# Designing a minibinder against the thioesterase YciA

An asparagine on a loop of the bacterial acyl-CoA thioester hydrolase YciA offers a binder an amide group that can both donate and accept hydrogen bonds. Elsewhere in the site are phenylalanines, methionines and acidic side chains.

The target sequence: MEEFCDLPEGKLILRTLAMPADTNANGDIFGGWIMSQMDIAGGILSKEVAGTRTVTIAVESMKFIRPVKVGDVVCCFGQVDRIGTTSITLSLEVWVQPVLRHEASDCPRFKVTEAAFTYVAIDDQGNKTPIVQQDC

The starting minibinder, 86 residues long: SNFTLEERYALNYLVVEIFIEWDAPPSEENKKRVDELSDEIIKILEELGENGKDVLEAMKKLKEMIKNGDDYYEIIEQFNKVFELL

Predicted starting complex, target first:
Amino acid sequence: MEEFCDLPEGKLILRTLAMPADTNANGDIFGGWIMSQMDIAGGILSKEVAGTRTVTIAVESMKFIRPVKVGDVVCCFGQVDRIGTTSITLSLEVWVQPVLRHEASDCPRFKVTEAAFTYVAIDDQGNKTPIVQQDC
Amino acid sequence: SNFTLEERYALNYLVVEIFIEWDAPPSEENKKRVDELSDEIIKILEELGENGKDVLEAMKKLKEMIKNGDDYYEIIEQFNKVFELL
């Protein structure tokens, strides 16, 4: 076993067990469910950064790397990529730790999906609101 | 990028919707929705001319692969290529 292990970028935001609700035609966990986990994780991080409510406005650079299976522990990692006047773009990665199945790799986790999610900060009225940055 | 910010957001949204509908548990409604979304994005890309050319070619290939029932992971890789070009 001479495999080196890649490591997640960003901090762990959300850790969920992939439960059998619906599977896709290939028998894998539905990609829409994976994306919902990413959006939940990004919603948490963007709200922390903005200090206000946030709403998802865009997804970019989506890449599906490996399937997710029933019983996998799904870990969403994230970091701030950039902050605009009213927007926050996060780099999100989904990693899995297989529990109910064998993998040939000795690595404890492996990346399955990545994307950039963009959120807009909003006030209590639902209008876009500036994000206050300390380094300005 | 060959796209404005709004174009990039809209195109990514449409491809994501196509993926979600295609990857969902099989149904005739999902298949119909995939066809509709694929036609919509292709029309938009055609209207963008030279700026949409590479993505248009990749999307037409993706649509054909889905129609033909190509290998699941080969279709995934074509989705990834479309996203990479956006």

All structures and binding outcomes here come from computation, not measurement. Each trial mutates the binder and compares it with the parent sequence, the best design up to that point.

## Trial 1: D23Q/Y72R

What happens when D23Q neutralizes an acid on helix 1 and Y72R adds a positive charge on helix 4?

Result: The variant is predicted to bind far worse. In the parent sequence, binder D23 and Y72 hydrogen-bond to that loop asparagine, target N24, and D23 also bonds to the backbone of target G31. The variant cannot be placed reliably, perhaps because this network is disturbed.

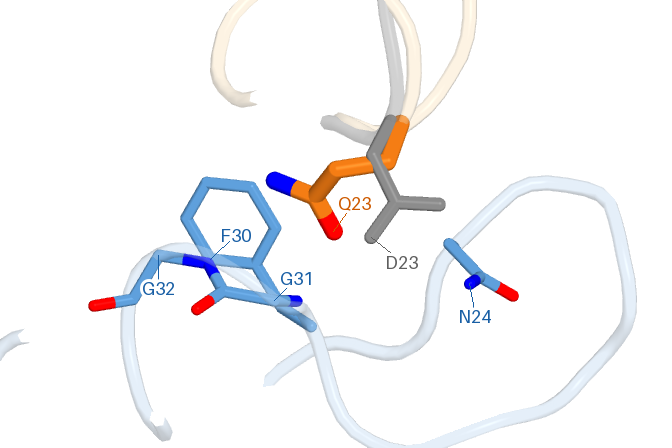
D23Q overlaid on the parent pose near target N24, F30 and G31, with the old side chain gray, the new one orange and target residues blue. These views use one predicted model apiece and draw its polar contacts as dashes; the description keeps to bonds found in a majority of the models.

## Trial 2: A24Q

How does A24Q fare, putting a longer, polar side chain in the loop after helix 1?

Result: It comes out behind in the prediction. Binder A24 rests against target F30, and with glutamine no dependable binding arrangement emerges. A small methyl group may fit beside that ring more easily.

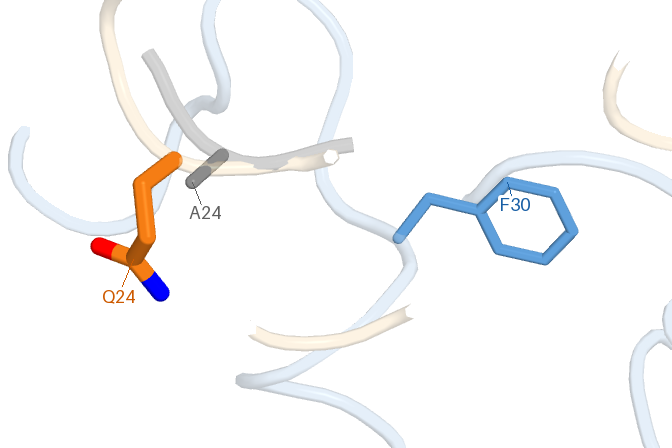
A24Q beside target F30.

## Trial 3: F19R

What follows when F19R trades an aromatic ring on helix 1 for a flexible, charged chain?

Result: The modelled interface improves, and F19R joins the parent sequence. Phenylalanine touches target G31 and F64, whereas arginine keeps only F64, and binder P25 now meets target F30. Arginine can lie against an aromatic ring, and it may also ease crowding near G31.

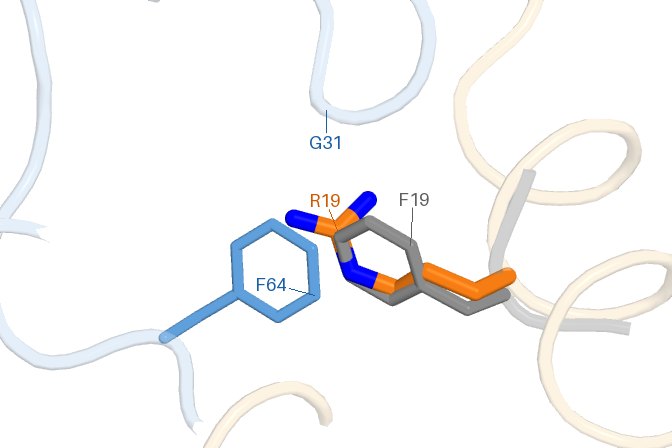
F19R with target G31 and F64.

## Trial 4: R8A/Y72F

What is the effect of trimming a helix 1 side chain with R8A and removing a helix 4 hydroxyl with Y72F?

Result: The modelled interaction gets much weaker, and the binder's placement is uncertain. Alanine cannot reproduce the salt bridge from binder R8 to target E60, and phenylalanine lacks the hydroxyl for bonding to target N24. Either loss could be responsible.

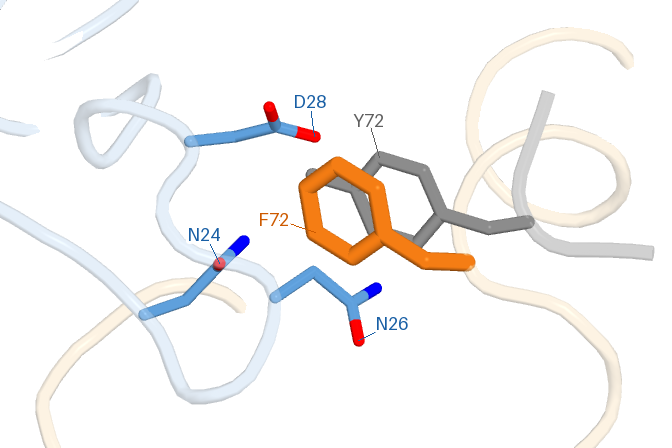
Y72F among target N24, N26 and D28.

## Trial 5: L5K/R19H

How does the design respond to L5K/R19H, a lysine and a histidine on helix 1?

Result: The pair comes out ahead in the prediction, and both are kept. Binder position 5 has no lasting target contact before or after, and H19 touches target F64 as arginine does. Target F30 gains binder D23 and A24 as partners and loses P25. The compact ring may help this region settle, though its share cannot be separated from that of L5K.

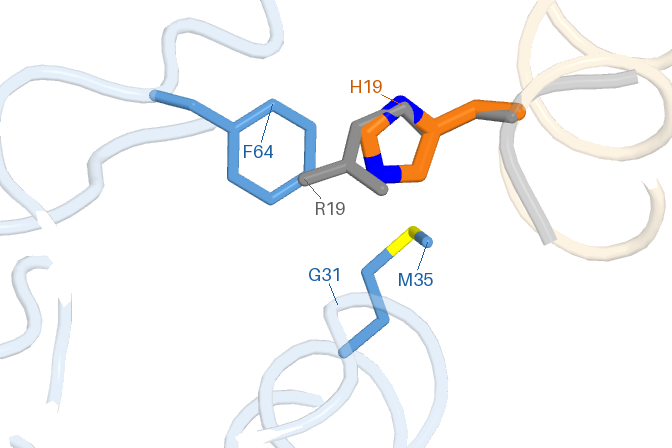
R19H near target G31, M35 and F64.

## Trial 6: V16I/Y73D

What if V16I adds a carbon on helix 1 while Y73D places an acid on helix 4?

Result: The modelled interface deteriorates. Binder I16 retains target M35 and also reaches V59. Binder D73, however, gives up the tyrosine's hydrogen bonds to target N26 and D28 and its contact with P67. That loss plausibly outweighs the added packing.

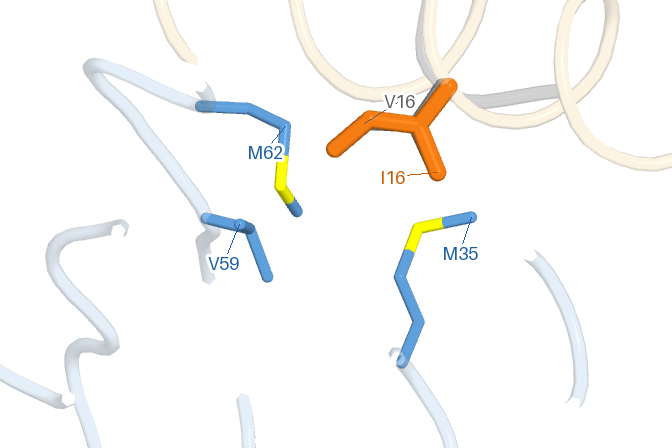
V16I with target M35, V59 and M62.

## Trial 7: D23M/N80I

Where does D23M/N80I lead, making polar positions on helices 1 and 4 hydrophobic?

Result: Predicted binding is far worse, with no trustworthy model of the complex. Binder D23 hydrogen-bonds to target N24 and the G31 backbone, and binder N80 to the backbone of target F64. Hydrophobic replacements would probably leave these polar groups unpaired.

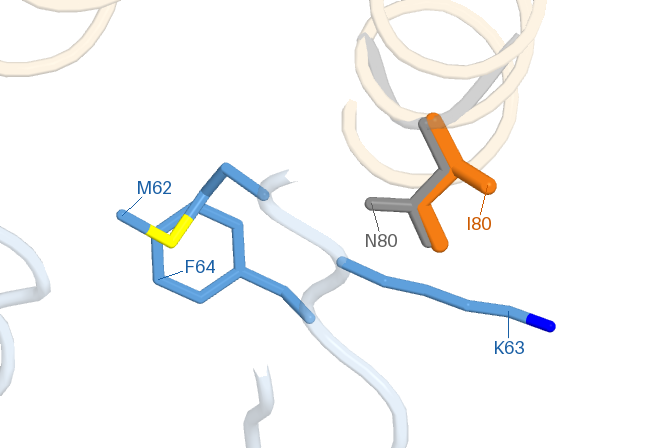
N80I superimposed on the parent pose, beside target M62, K63 and F64.

## Trial 8: Y9F/F83Y

What comes of Y9F/F83Y, which removes a hydroxyl on helix 1 and adds one on helix 4?

Result: The modelled interaction gets weaker. Binder residue 9 still lies against target A58 and E60, and binder residue 83 against target M62, so the contacts do not explain the decline.

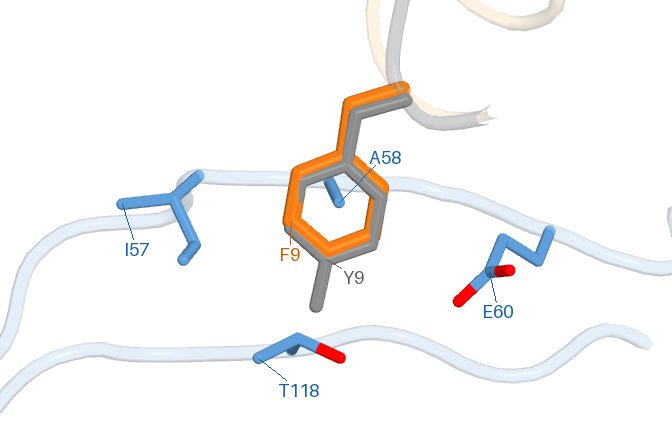
Y9F near target I57, A58 and E60.

## Trial 9: H19Y/F83Y

How do tyrosines on helices 1 and 4, H19Y/F83Y, affect the design?

Result: It falls far behind in the prediction. Binder Y19 adds contact with target G31, Y83 with target F64, and Y72 packs against target N24, but binder V16 and I20 both lose target M35. A large ring near G31 may lever helix 1 away from that methionine, although F83Y could also contribute.

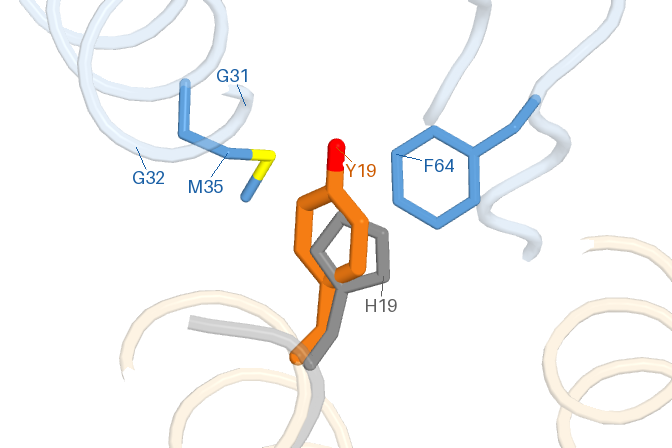
H19Y among target G31, G32, M35 and F64.

## Trial 10: A24V/F83L

What happens with A24V/F83L, enlarging a loop residue and shrinking one on helix 4?

Result: The modelled interface deteriorates sharply. The parent sequence sets A24 against target F30 and F83 against target M62, while the variant has no clear docking position. Valine may crowd F30, in line with trial 2, or leucine may cover M62 less well.

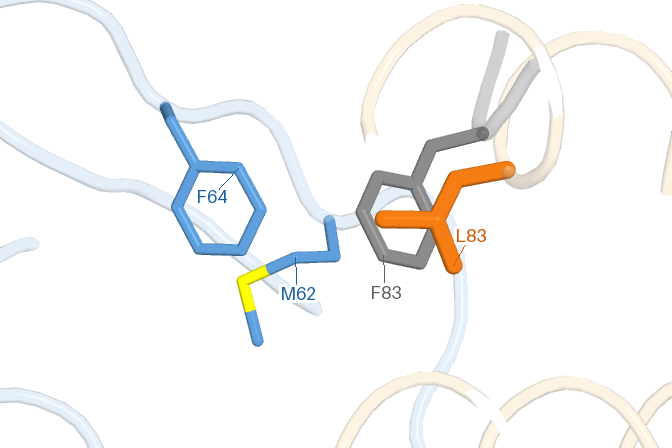
F83L beside target M62 and F64.

## Trial 11: N12V/P26W

How does the binder fare with N12V on helix 1 and P26W in the following loop?

Result: It is predicted to bind much worse. Binder N12 normally touches target V59 and E60, and binder P26 touches target A25. The variant's geometry is too uncertain to interpret, though replacing rigid proline with bulky tryptophan could reshape the loop.

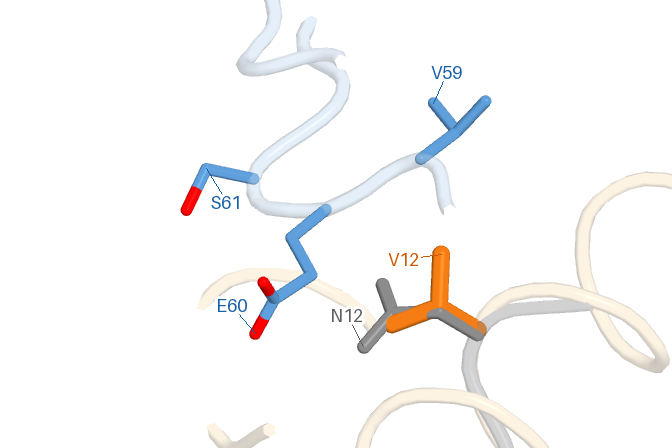
N12V overlaid on the parent pose, with target V59, E60 and S61.

## Trial 12: Y72R

What does Y72R on helix 4 do by itself?

Result: The modelled interaction gets far weaker. Arginine forms a salt bridge with target D28 but abandons the tyrosine's contacts with target N24 and N26. Binder Y73 also loses its hydrogen bond to N26, binder D23 stops packing against N24, and binder P25 replaces A24 at target F30. The new charge pair apparently cannot repay this wider disruption.

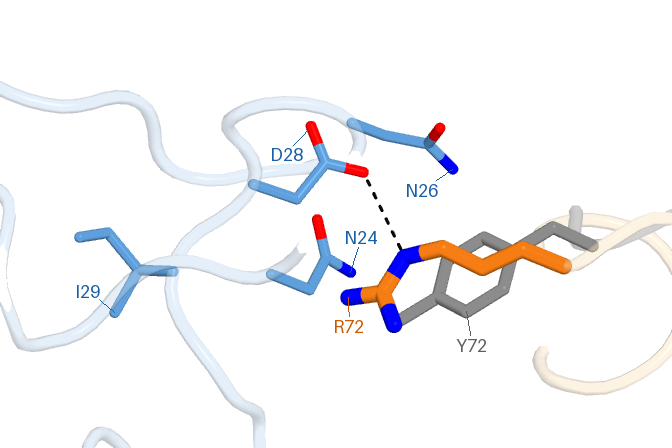
Y72R near target N24, N26 and D28.

## Trial 13: R8H/N12H

What is the effect of R8H/N12H, histidines on successive turns of helix 1?

Result: The variant comes out far behind in the prediction and finds no convincing fit. Binder R8 and N12 both engage target E60. Histidine is shorter than arginine and mostly uncharged, so a lost salt bridge is a plausible cause, as in trial 4.

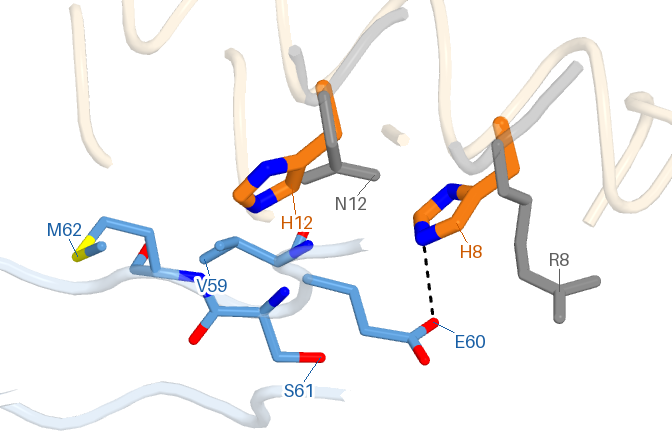
R8H and N12H along target V59, E60, S61 and M62.

## Trial 14: V16I/K43E

What follows when V16I on helix 1 is paired with K43E, a charge reversal on helix 2?

Result: This design is predicted to bind better and becomes the parent sequence. Binder I16 keeps the valine's contact with target M35 and extends to target V59, while binder position 43 has no stable contact with either charge. Fuller hydrophobic packing is the likelier explanation, but neither mutation is tested alone.

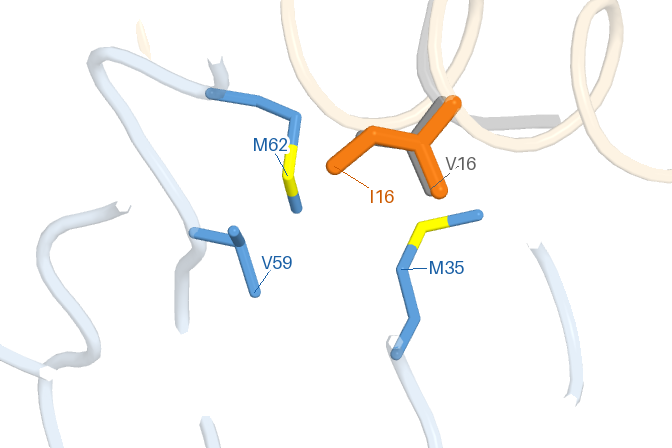
V16I near target M35, V59 and M62.

## Trial 15: D23T/I76V

How does D23T/I76V fare, with a hydroxyl-bearing residue on helix 1 and a smaller hydrophobic one on helix 4?

Result: The modelled interface deteriorates greatly. Binder T23 keeps target F30 and the G31 backbone bond but loses N24. Binder Y72 lets go of target N24 and N26, and binder A24 leaves F30. New packing, of binder V76 and F83 against target F64 and binder I20 against target G32, seems too little to compensate.

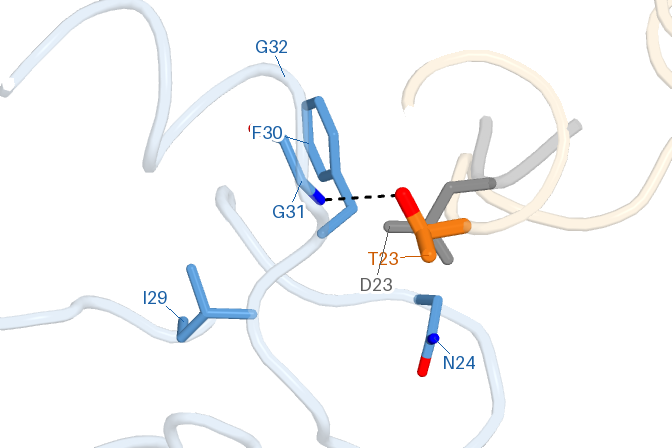
D23T with target N24, F30, G31 and G32.

## Trial 16: D23G

What if D23G removes this helix 1 side chain altogether?

Result: Binding is predicted to be far worse, and the complex is no longer well defined. Glycine has no carboxylate to offer target N24 or the G31 backbone, and it may also loosen the helix. With no accompanying mutation, the cost traces to binder position 23.

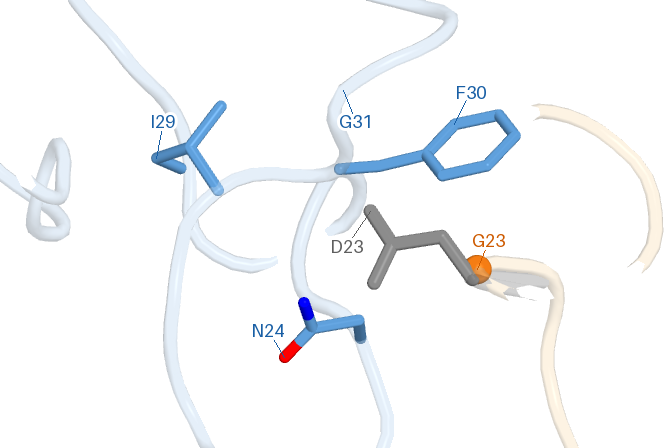
D23G superimposed on the parent pose, near target N24, F30 and G31.

## Trial 17: D23Y/F83M

Where does D23Y/F83M lead, adding a ring on helix 1 and removing one on helix 4?

Result: The modelled interaction weakens greatly, leaving the binding mode unresolved. Tyrosine is probably too large to mimic binder D23 beside target N24 and G31. Any effect of replacing binder F83 at target M62 cannot be read separately.

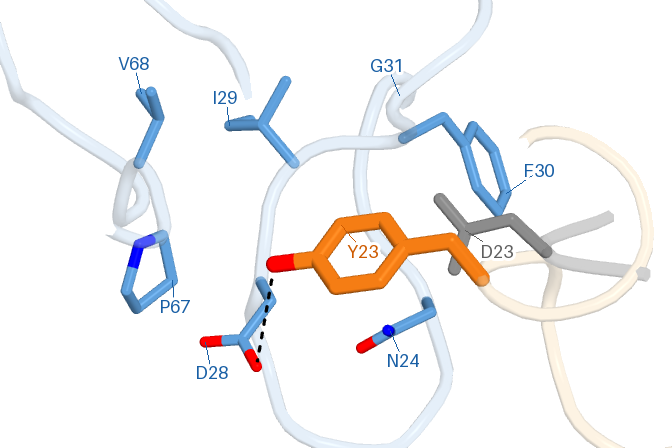
D23Y among target N24, D28, F30 and G31.

## Trial 18: Y73D

What does Y73D on helix 4 do as a single mutation?

Result: It lands far behind in the prediction. Binder Y73 hydrogen-bonds to target N26 and D28 and leans on D28 and P67, whereas aspartate holds no consistent contact. Binder N12 also loses target V59, and binder A24 loses target F30. Aspartate is probably too short, and target D28 may repel it.

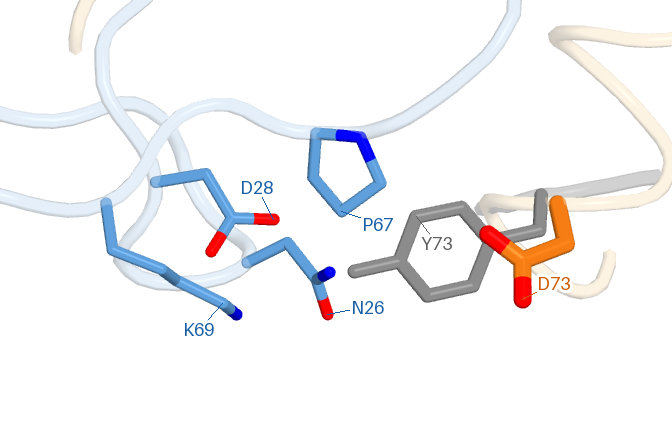
Y73D near target N26, D28, P67 and K69.

## The final design

The best design comes from trial 14. It carries L5K/V16I/F19H/K43E relative to the start and is predicted to bind far better, with a confidently modelled interface.

Its sequence: SNFTKEERYALNYLVIEIHIEWDAPPSEENKKRVDELSDEIIEILEELGENGKDVLEAMKKLKEMIKNGDDYYEIIEQFNKVFELL

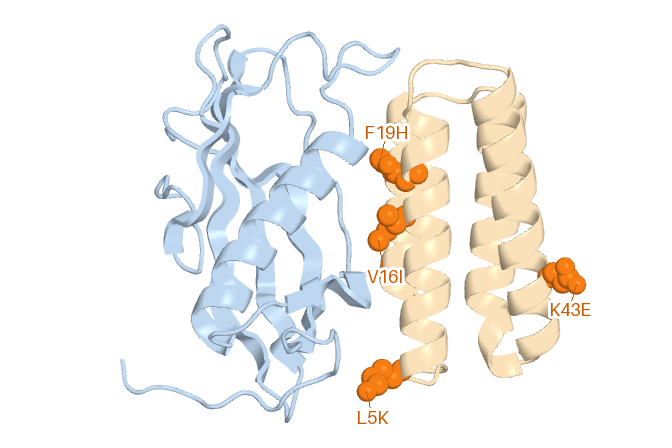
The final complex, with the target pale blue, the binder pale orange and side chains that differ from the start as orange spheres.

## What YciA wants from a binder

At the target's polar loop, the predictions favor an aspartate at binder position 23, bonded to target N24 and the G31 backbone, and tyrosines at 72 and 73, bonded to target N24, N26 and D28. Single mutations support each of these choices, as well as a small alanine at binder position 24 beside target F30.

On the hydrophobic surface, they favor histidine or arginine at binder position 19, touching target F64 while clearing G31, and probably isoleucine at 16, spanning target M35 and V59. The best design also keeps binder R8, Y9 and N12 around target E60, binder N80 at the target's F64 backbone, and binder F83 on target M62, though the evidence for these comes only from paired mutations.

The predictions argue against bulk in the binder's loop, six-membered rings at position 19 and an acid facing target D28. Above all, they disfavor trading the hydrogen bonds around target N24 for extra packing or a new salt bridge.